The starting design was an antibody Fv that sat against the helices and neighbouring strands of a DUF4878 domain-containing protein from Solirubrobacterales. All structures were predicted, and effects on binding were judged from those models, not measured.

Target: MTVRTRRLAALLAALSAFAAGCGGESDTDLVRDTVRSYGEASAKKDYQRICDDLVAKELLRSVEAVGLPCELAFKRGLQEVKNPRVEVGEVTVNKSKALVQVRSSAEGQPDSQDTLELTLEGGEWRISSLAKAQPQPPQPAAP

Starting design: VH: EVQLVESGGGLIQPGGSLRLSCAASGLTLNKYWMHWVRQAPGKGLEWVSVLYFLNNKNYADSVKGRFTISRNNSKNTLYLQMNSLRAEDTAIYYCARLEKLGFYSWGQGTLVTVSS VL: DIQMTQSPSSVSASVGDRVTITCRASQGIDSYLAWYQQKPGKAPQLLIYAGSNLASGVPPRFSGSGSGTDFTLTITSLQPEDFASYYCQQSDVFSPYTFGGGTKVEIK

Numbering is sequential along each chain; antibody residues are marked heavy or light, and all others belong to the target. In CDR-H2, heavy Phe53 lay along the helix from target Leu59 to Val66, and heavy Leu54 met Tyr38, Leu59 and Ile127. In CDR-H3, heavy Lys100 and Leu101 formed main-chain hydrogen bonds at the end of that helix. Heavy Lys31 paired with target Glu58, while heavy Trp33, heavy Tyr52 and CDR-L3 gathered around target Arg76. Each round applied one or more swaps to the best design so far, called the reference.

In round 1, light Asp92Tyr + light Phe94Gly was expected to strengthen the complex. Light residue 92 bonded to target Arg76 through its backbone, and tyrosine preserved that bond. Light Phe94 had rested on Lys75 and Gln79, whereas glycine only skimmed this area. Elsewhere, heavy Trp33 reached target Leu68, heavy Asn58 bonded to Glu80, and heavy Asn73 met Lys132. Removing a ring or a charge may have let the Fv settle differently, but neither swap was tested alone. Both were carried forward.

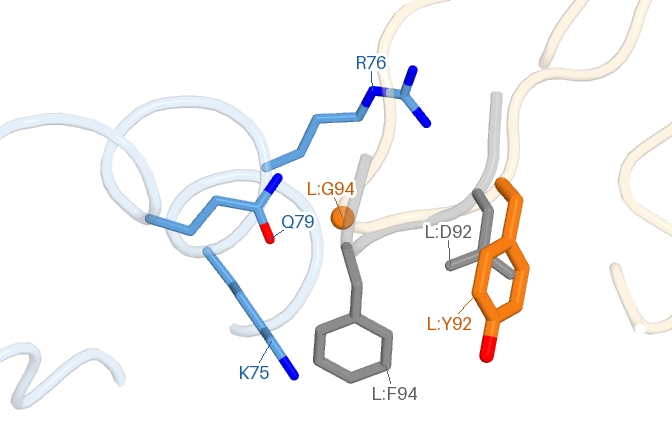
Light Asp92Tyr + light Phe94Gly beside target Lys75, Arg76 and Gln79, with old side chains gray, new ones orange and target residues blue. In every panel, a dashed line is a polar contact in that particular model; only those that persist from model to model count as bonds in the text.

With heavy Asn58His + light Gly94Tyr in round 2, the modelled complex seemed far more loosely bound. Heavy Asn58 had hydrogen-bonded to target Glu80, and light Gly94 had grazed the same residue. The variant could not be placed reliably, so its contacts were unknown; two larger side chains may have crowded this spot. The reference was kept.

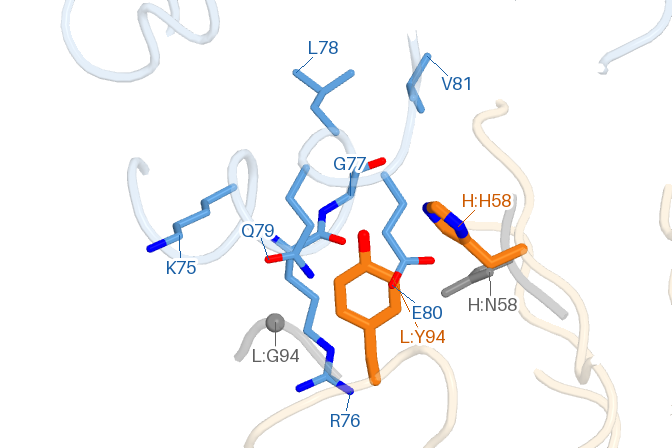
Heavy Asn58His + light Gly94Tyr overlaid on the earlier pose, near target residues Lys75 to Val81.

Relative to the reference, heavy Asn56Thr + light Tyr32Met in round 3 made the predicted interaction weaker. Heavy Thr56 bonded to the backbone of target Gly77 and touched Val81, where asparagine had been only marginally engaged. However, light Met32 lost most of the tyrosine's contact with Leu68, and heavy Phe53 exchanged Leu59 and Ser62 for Phe74. These losses may have outweighed the new bond, and neither swap was retained.

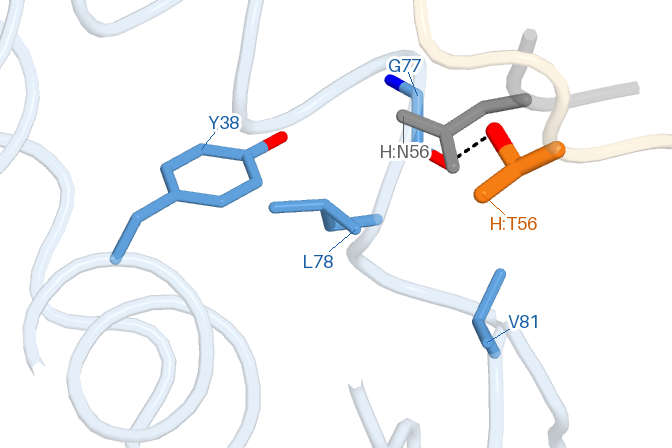
Heavy Asn56Thr with target Tyr38, Gly77, Leu78 and Val81.

What heavy Gly102Ala produced in round 4 was much weaker predicted binding. Neither residue made steady contact with the target, yet heavy Trp33 lost Leu68 and heavy Asn58 lost its bond to Glu80. Glycine permits backbone shapes and close approaches that alanine disfavors, so the added methyl may have disturbed CDR-H3 and its neighbours. The glycine stayed.

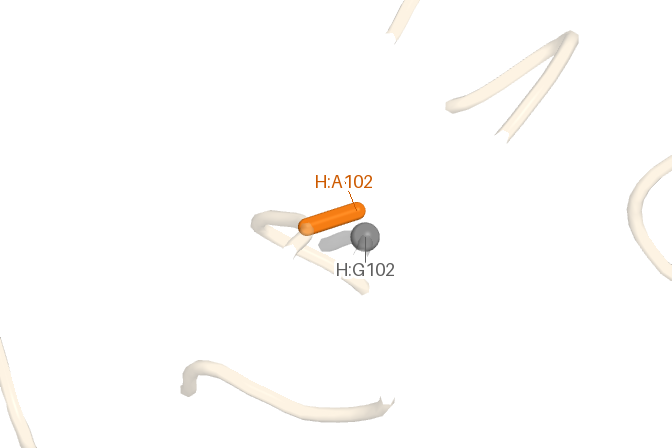
Heavy Gly102Ala, with no target residue near enough to draw.

The heavy Lys31Thr + light Tyr32Phe variant of round 5 was predicted to leave the Fv less able to bind. Short, neutral threonine could not replace the salt bridge from heavy Lys31 to target Glu58, and merely brushed Ser62. Light Phe32 still covered Leu68, but the pose shifted and heavy Trp33, Phe53 and Asn58 lost contacts. The missing charge pair was a plausible cause, though it was not isolated. The variant was set aside.

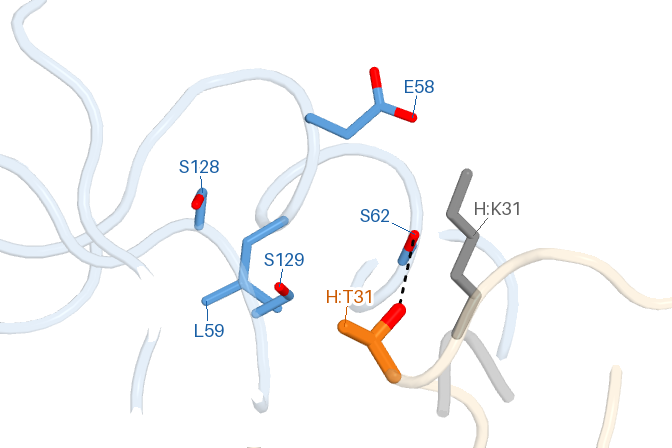
Heavy Lys31Thr near target Glu58, Leu59 and Ser62.

In round 6, heavy Leu101Val was expected to weaken the complex greatly. Like leucine, valine made a main-chain bond with target Val66 and lay against Gly67 and Leu68. Further away, heavy Asn56 gained contact with Gly77 and heavy Asn55 lost its packing against Asp114. These small differences did not explain so large a drop. The reference was unchanged.

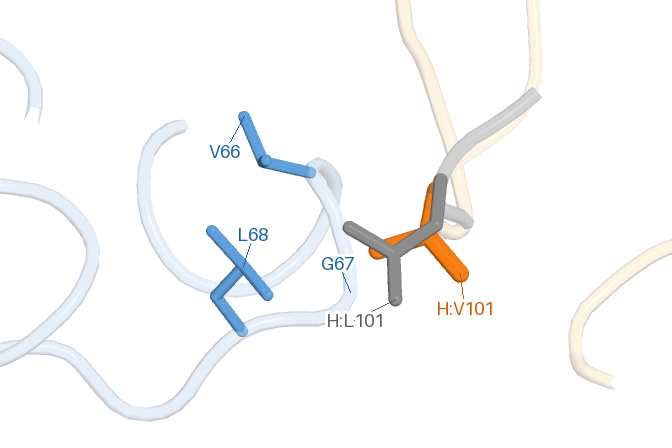
Heavy Leu101Val beside target Val66, Gly67 and Leu68.

With heavy Tyr104Ser in round 7, the modelled complex seemed more tightly bound. This CDR-H3 position had no lasting target contact before or after, although heavy Asn56 now rested against Gly77 and Leu78. The benefit was presumably indirect, perhaps because a smaller side chain let the loops adjust. This variant became the reference.

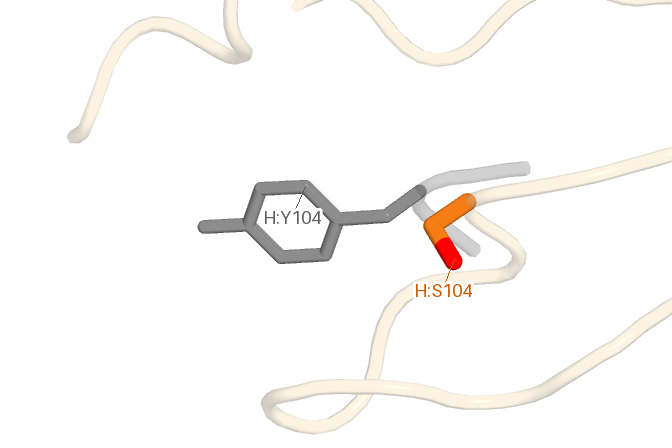
Heavy Tyr104Ser, with no target residue within drawing range.

Relative to that reference, heavy Phe53Glu + light Tyr92Arg in round 8 made the computed interaction far weaker. No dependable pose emerged. Heavy Phe53 had covered target Leu59, Ser62, Val63 and Val66, a mostly nonpolar helix face where a carboxylate would be costly to bury. Light Arg92 would also have brought positive charge near target Arg76. Either could have contributed, and both were discarded.

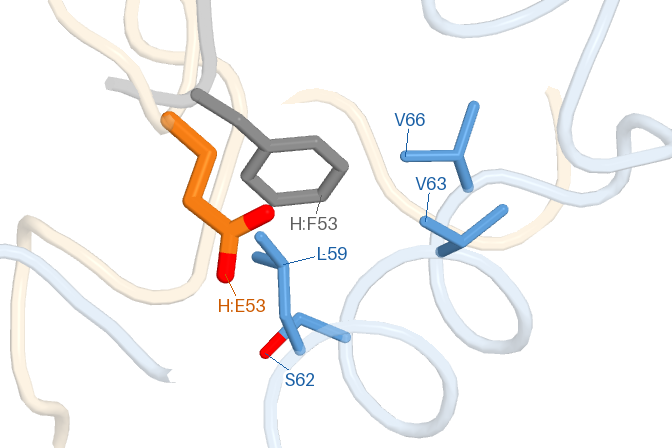
Heavy Phe53Glu overlaid on the earlier pose, with target Leu59, Ser62, Val63 and Val66.

In round 9, heavy Asn30Ile + heavy Asn58Ala produced tighter predicted binding. Heavy Ile30 replaced a hydrogen bond to the backbone of target Leu130 with nonpolar contact against that residue. Heavy Ala58 sat against Glu80, which the asparagine had by then only grazed, and heavy Lys64 gained a salt bridge to Glu80. Together these gains seemed to outweigh heavy Asn56 losing Gly77 and Leu78. Both swaps entered the reference.

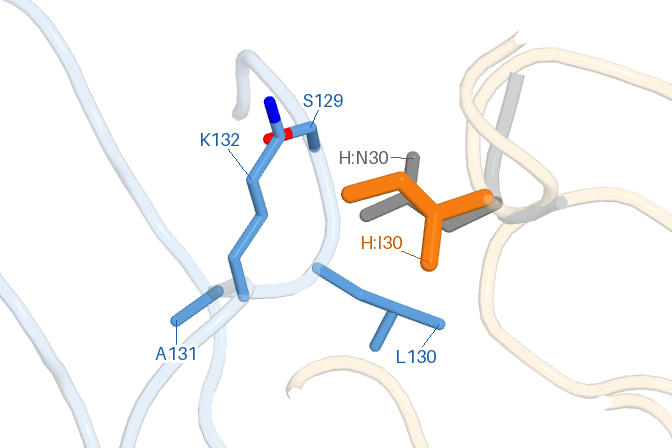
Heavy Asn30Ile alongside target Ser129, Leu130, Ala131 and Lys132.

The heavy Thr28Ala + heavy Leu101Phe variant of round 10 was predicted to be far less able to bind. Heavy Thr28 had touched target Lys132, and heavy Leu101 had fitted against Gly67 and Leu68 while bonding to Val66. The variant's position was too uncertain to assign contacts. Alanine may have given up Lys132, or the rigid ring may have obstructed the close backbone approach. Neither swap was adopted.

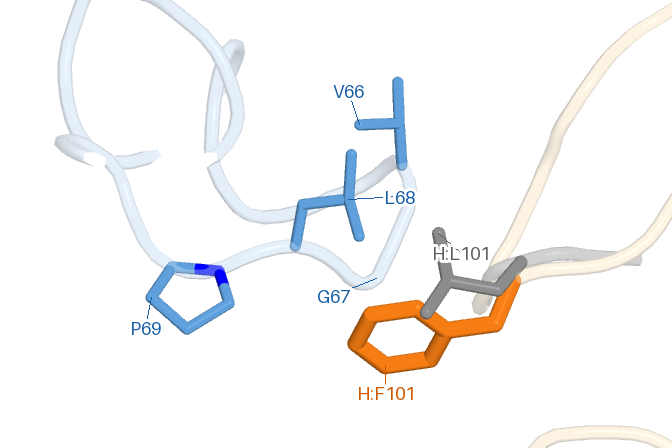
Heavy Leu101Phe near target Val66, Gly67, Leu68 and Pro69.

In round 11, heavy Tyr52Val + light Val93Met was expected to weaken the complex severely. Heavy Tyr52 had lain across target Arg76 and Gly77, whereas valine met Leu78. Light Met93 reached Gln79 in place of a faint contact with Arg76. The Fv shifted, separating heavy Trp33 from Leu68 and heavy Phe53 from Ser62, and new contacts elsewhere apparently did not compensate. The tyrosine ring may have helped set the docking position. The reference stood.

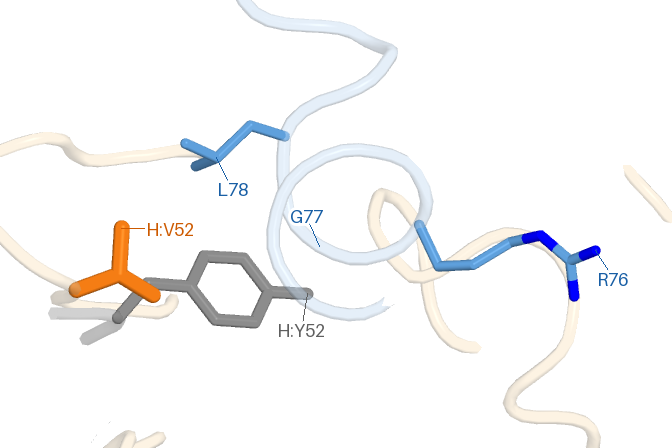
Heavy Tyr52Val with target Arg76, Gly77 and Leu78.

With heavy Tyr52Ile + heavy Leu101Val in round 12, the modelled complex seemed much more loosely bound. Heavy Ile52 kept target Gly77 but lost Arg76, and heavy Val101 kept its main-chain bond but lost Leu68. Heavy Trp33 and Phe53 also lost Leu68 and Val66, respectively. Because heavy Leu101Val had already fared poorly alone, the drop could not be assigned to the isoleucine. The pair was dropped.

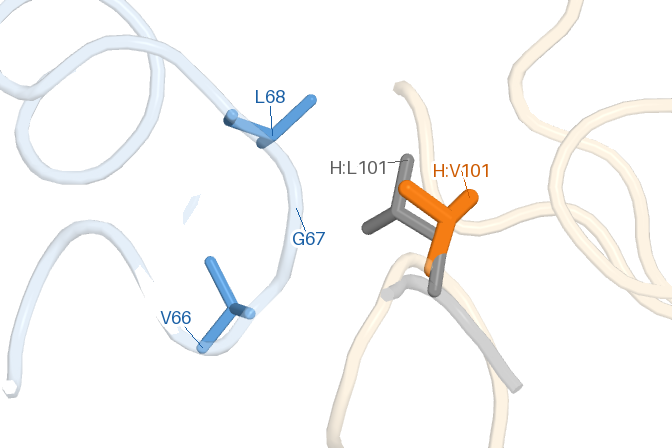
Heavy Leu101Val next to target Val66, Gly67 and Leu68.

Relative to the reference, heavy Leu54Phe + heavy Leu101Val in round 13 made the predicted interaction stronger. Heavy Phe54 retained the leucine's contacts with target Tyr38, Leu59 and Ile127 and extended to Leu116, Ser129 and Leu130. Heavy Val101 made the same contacts as leucine, while heavy Asn56 and Lys57 gained hydrogen bonds to Gly77 and Gln109. Fuller occupation of a hydrophobic pocket was the likeliest explanation, since the valine alone had been harmful, albeit in an earlier background. Both swaps were carried forward.

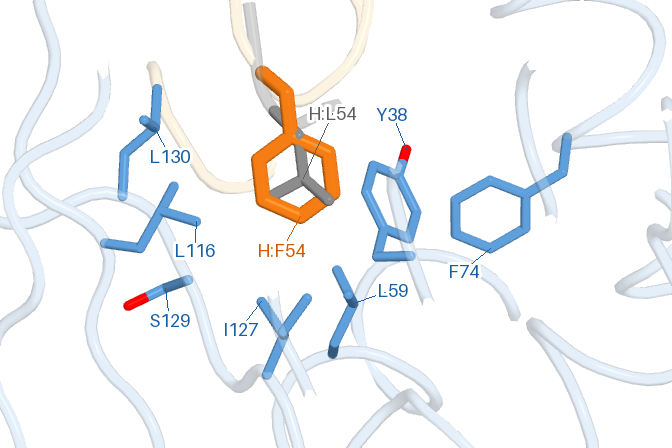
Heavy Leu54Phe among target Tyr38, Leu59, Phe74, Leu116, Ile127, Ser129 and Leu130.

What heavy Phe54Tyr + light Tyr32Trp produced in round 14 was far weaker predicted binding. The model gave no trustworthy arrangement. Tyrosine would have added a hydroxyl to the largely nonpolar pocket around heavy Phe54, possibly without a bonding partner, and tryptophan would have added bulk where light Tyr32 met target Leu68. Their effects could not be separated, and the reference was retained.

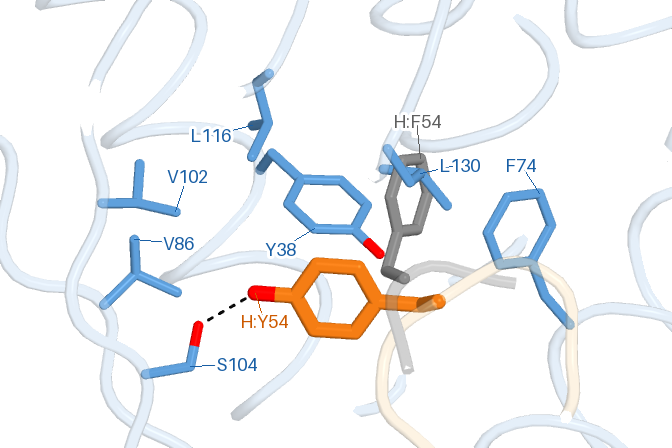
Heavy Phe54Tyr with target residues including Tyr38, Phe74, Leu116 and Leu130.

The heavy Phe54Asp variant of round 15 was predicted to leave the Fv far less able to bind. It too lacked a reliable pose, but here a single swap was responsible. Aspartate probably could neither fill the space among target Tyr38, Leu59, Leu116 and Ile127 nor repay the cost of shedding water from its charge. Phenylalanine was kept.

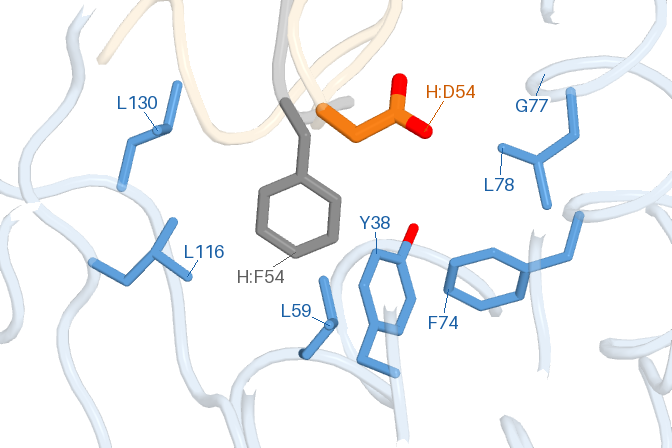
Heavy Phe54Asp overlaid on the earlier pose, near target Tyr38, Leu59, Phe74, Leu116 and Leu130.

In round 16, heavy Tyr52Glu + light Val93Gln was expected to weaken the complex sharply. Both original residues had lain by target Arg76, the tyrosine closely and the valine marginally. Although glutamate could in principle pair with arginine, no well-defined complex resulted. This fitted a preference for a broad ring at heavy position 52, though each replacement there had come with another swap. The reference did not change.

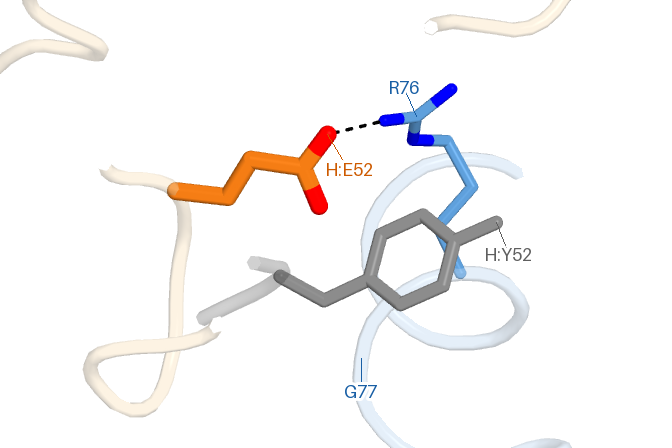
Heavy Tyr52Glu beside target Arg76 and Gly77.

With light Gly94Lys + light Ser95Arg in round 17, the modelled complex seemed far more loosely bound. The backbone bond from light Gly94 to target Gln79 disappeared, and both long side chains made only glancing contact, with no salt bridge to Glu80. Heavy Asn56 and Lys57 lost their bonds to Gly77 and Gln109, although light Val93 gained one to Arg76. Reduced loop flexibility or repulsion from target Arg76 may have contributed. Neither swap was kept.

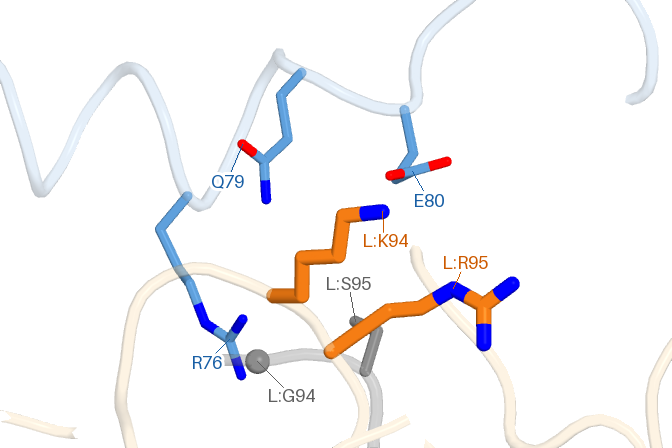
Light Gly94Lys + light Ser95Arg near target Arg76, Gln79 and Glu80.

The best design overall was that of round 13, which had a confidently modelled interface and was predicted to bind far better than the start. It carried heavy Asn30Ile + Leu54Phe + Asn58Ala + Leu101Val + Tyr104Ser and light Asp92Tyr + Phe94Gly.

Final design: VH: EVQLVESGGGLIQPGGSLRLSCAASGLTLIKYWMHWVRQAPGKGLEWVSVLYFFNNKAYADSVKGRFTISRNNSKNTLYLQMNSLRAEDTAIYYCARLEKVGFSSWGQGTLVTVSS VL: DIQMTQSPSSVSASVGDRVTITCRASQGIDSYLAWYQQKPGKAPQLLIYAGSNLASGVPPRFSGSGSGTDFTLTITSLQPEDFASYYCQQSYVGSPYTFGGGTKVEIK

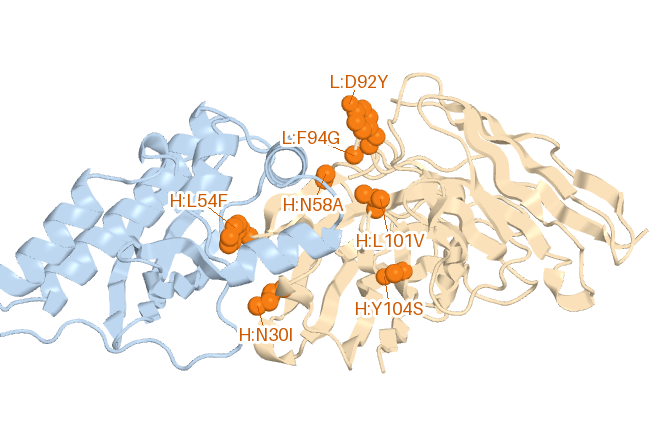
The whole final complex, with the target pale blue, the binder pale orange and side chains that differ from the start as orange spheres.

The predictions favored a nonpolar centre built on CDR-H2: heavy Phe54 in the pocket lined by target Tyr38, Leu59, Leu116, Ile127 and Leu130, and heavy Phe53 along the adjacent helix. Around it, the preferred design placed aliphatic heavy Ile30 on Leu130, aromatic heavy Trp33 and Tyr52 on Arg76, and light Tyr32 on Leu68. Polar anchors included positively charged heavy Lys31 at Glu58 and backbone bonds from CDR-H3 to Ala65 and Val66 and from CDR-L3 to Arg76 and Gln79. Heavy position 101 suited an aliphatic residue, although valine succeeded only alongside heavy Phe54. Small residues were favored at heavy 102 and 104 and, on evidence from paired swaps, at heavy 58 and light 94.

The clearest things to avoid, according to the predictions, were negative charge at heavy 54 and even a methyl group at heavy 102. Paired swaps also argued, less decisively, against charge at heavy 53, a hydroxyl on the heavy 54 ring, a ring at heavy 101, bulky or basic residues at light 94 and 95, and replacing heavy Lys31, heavy Tyr52 or light Tyr32.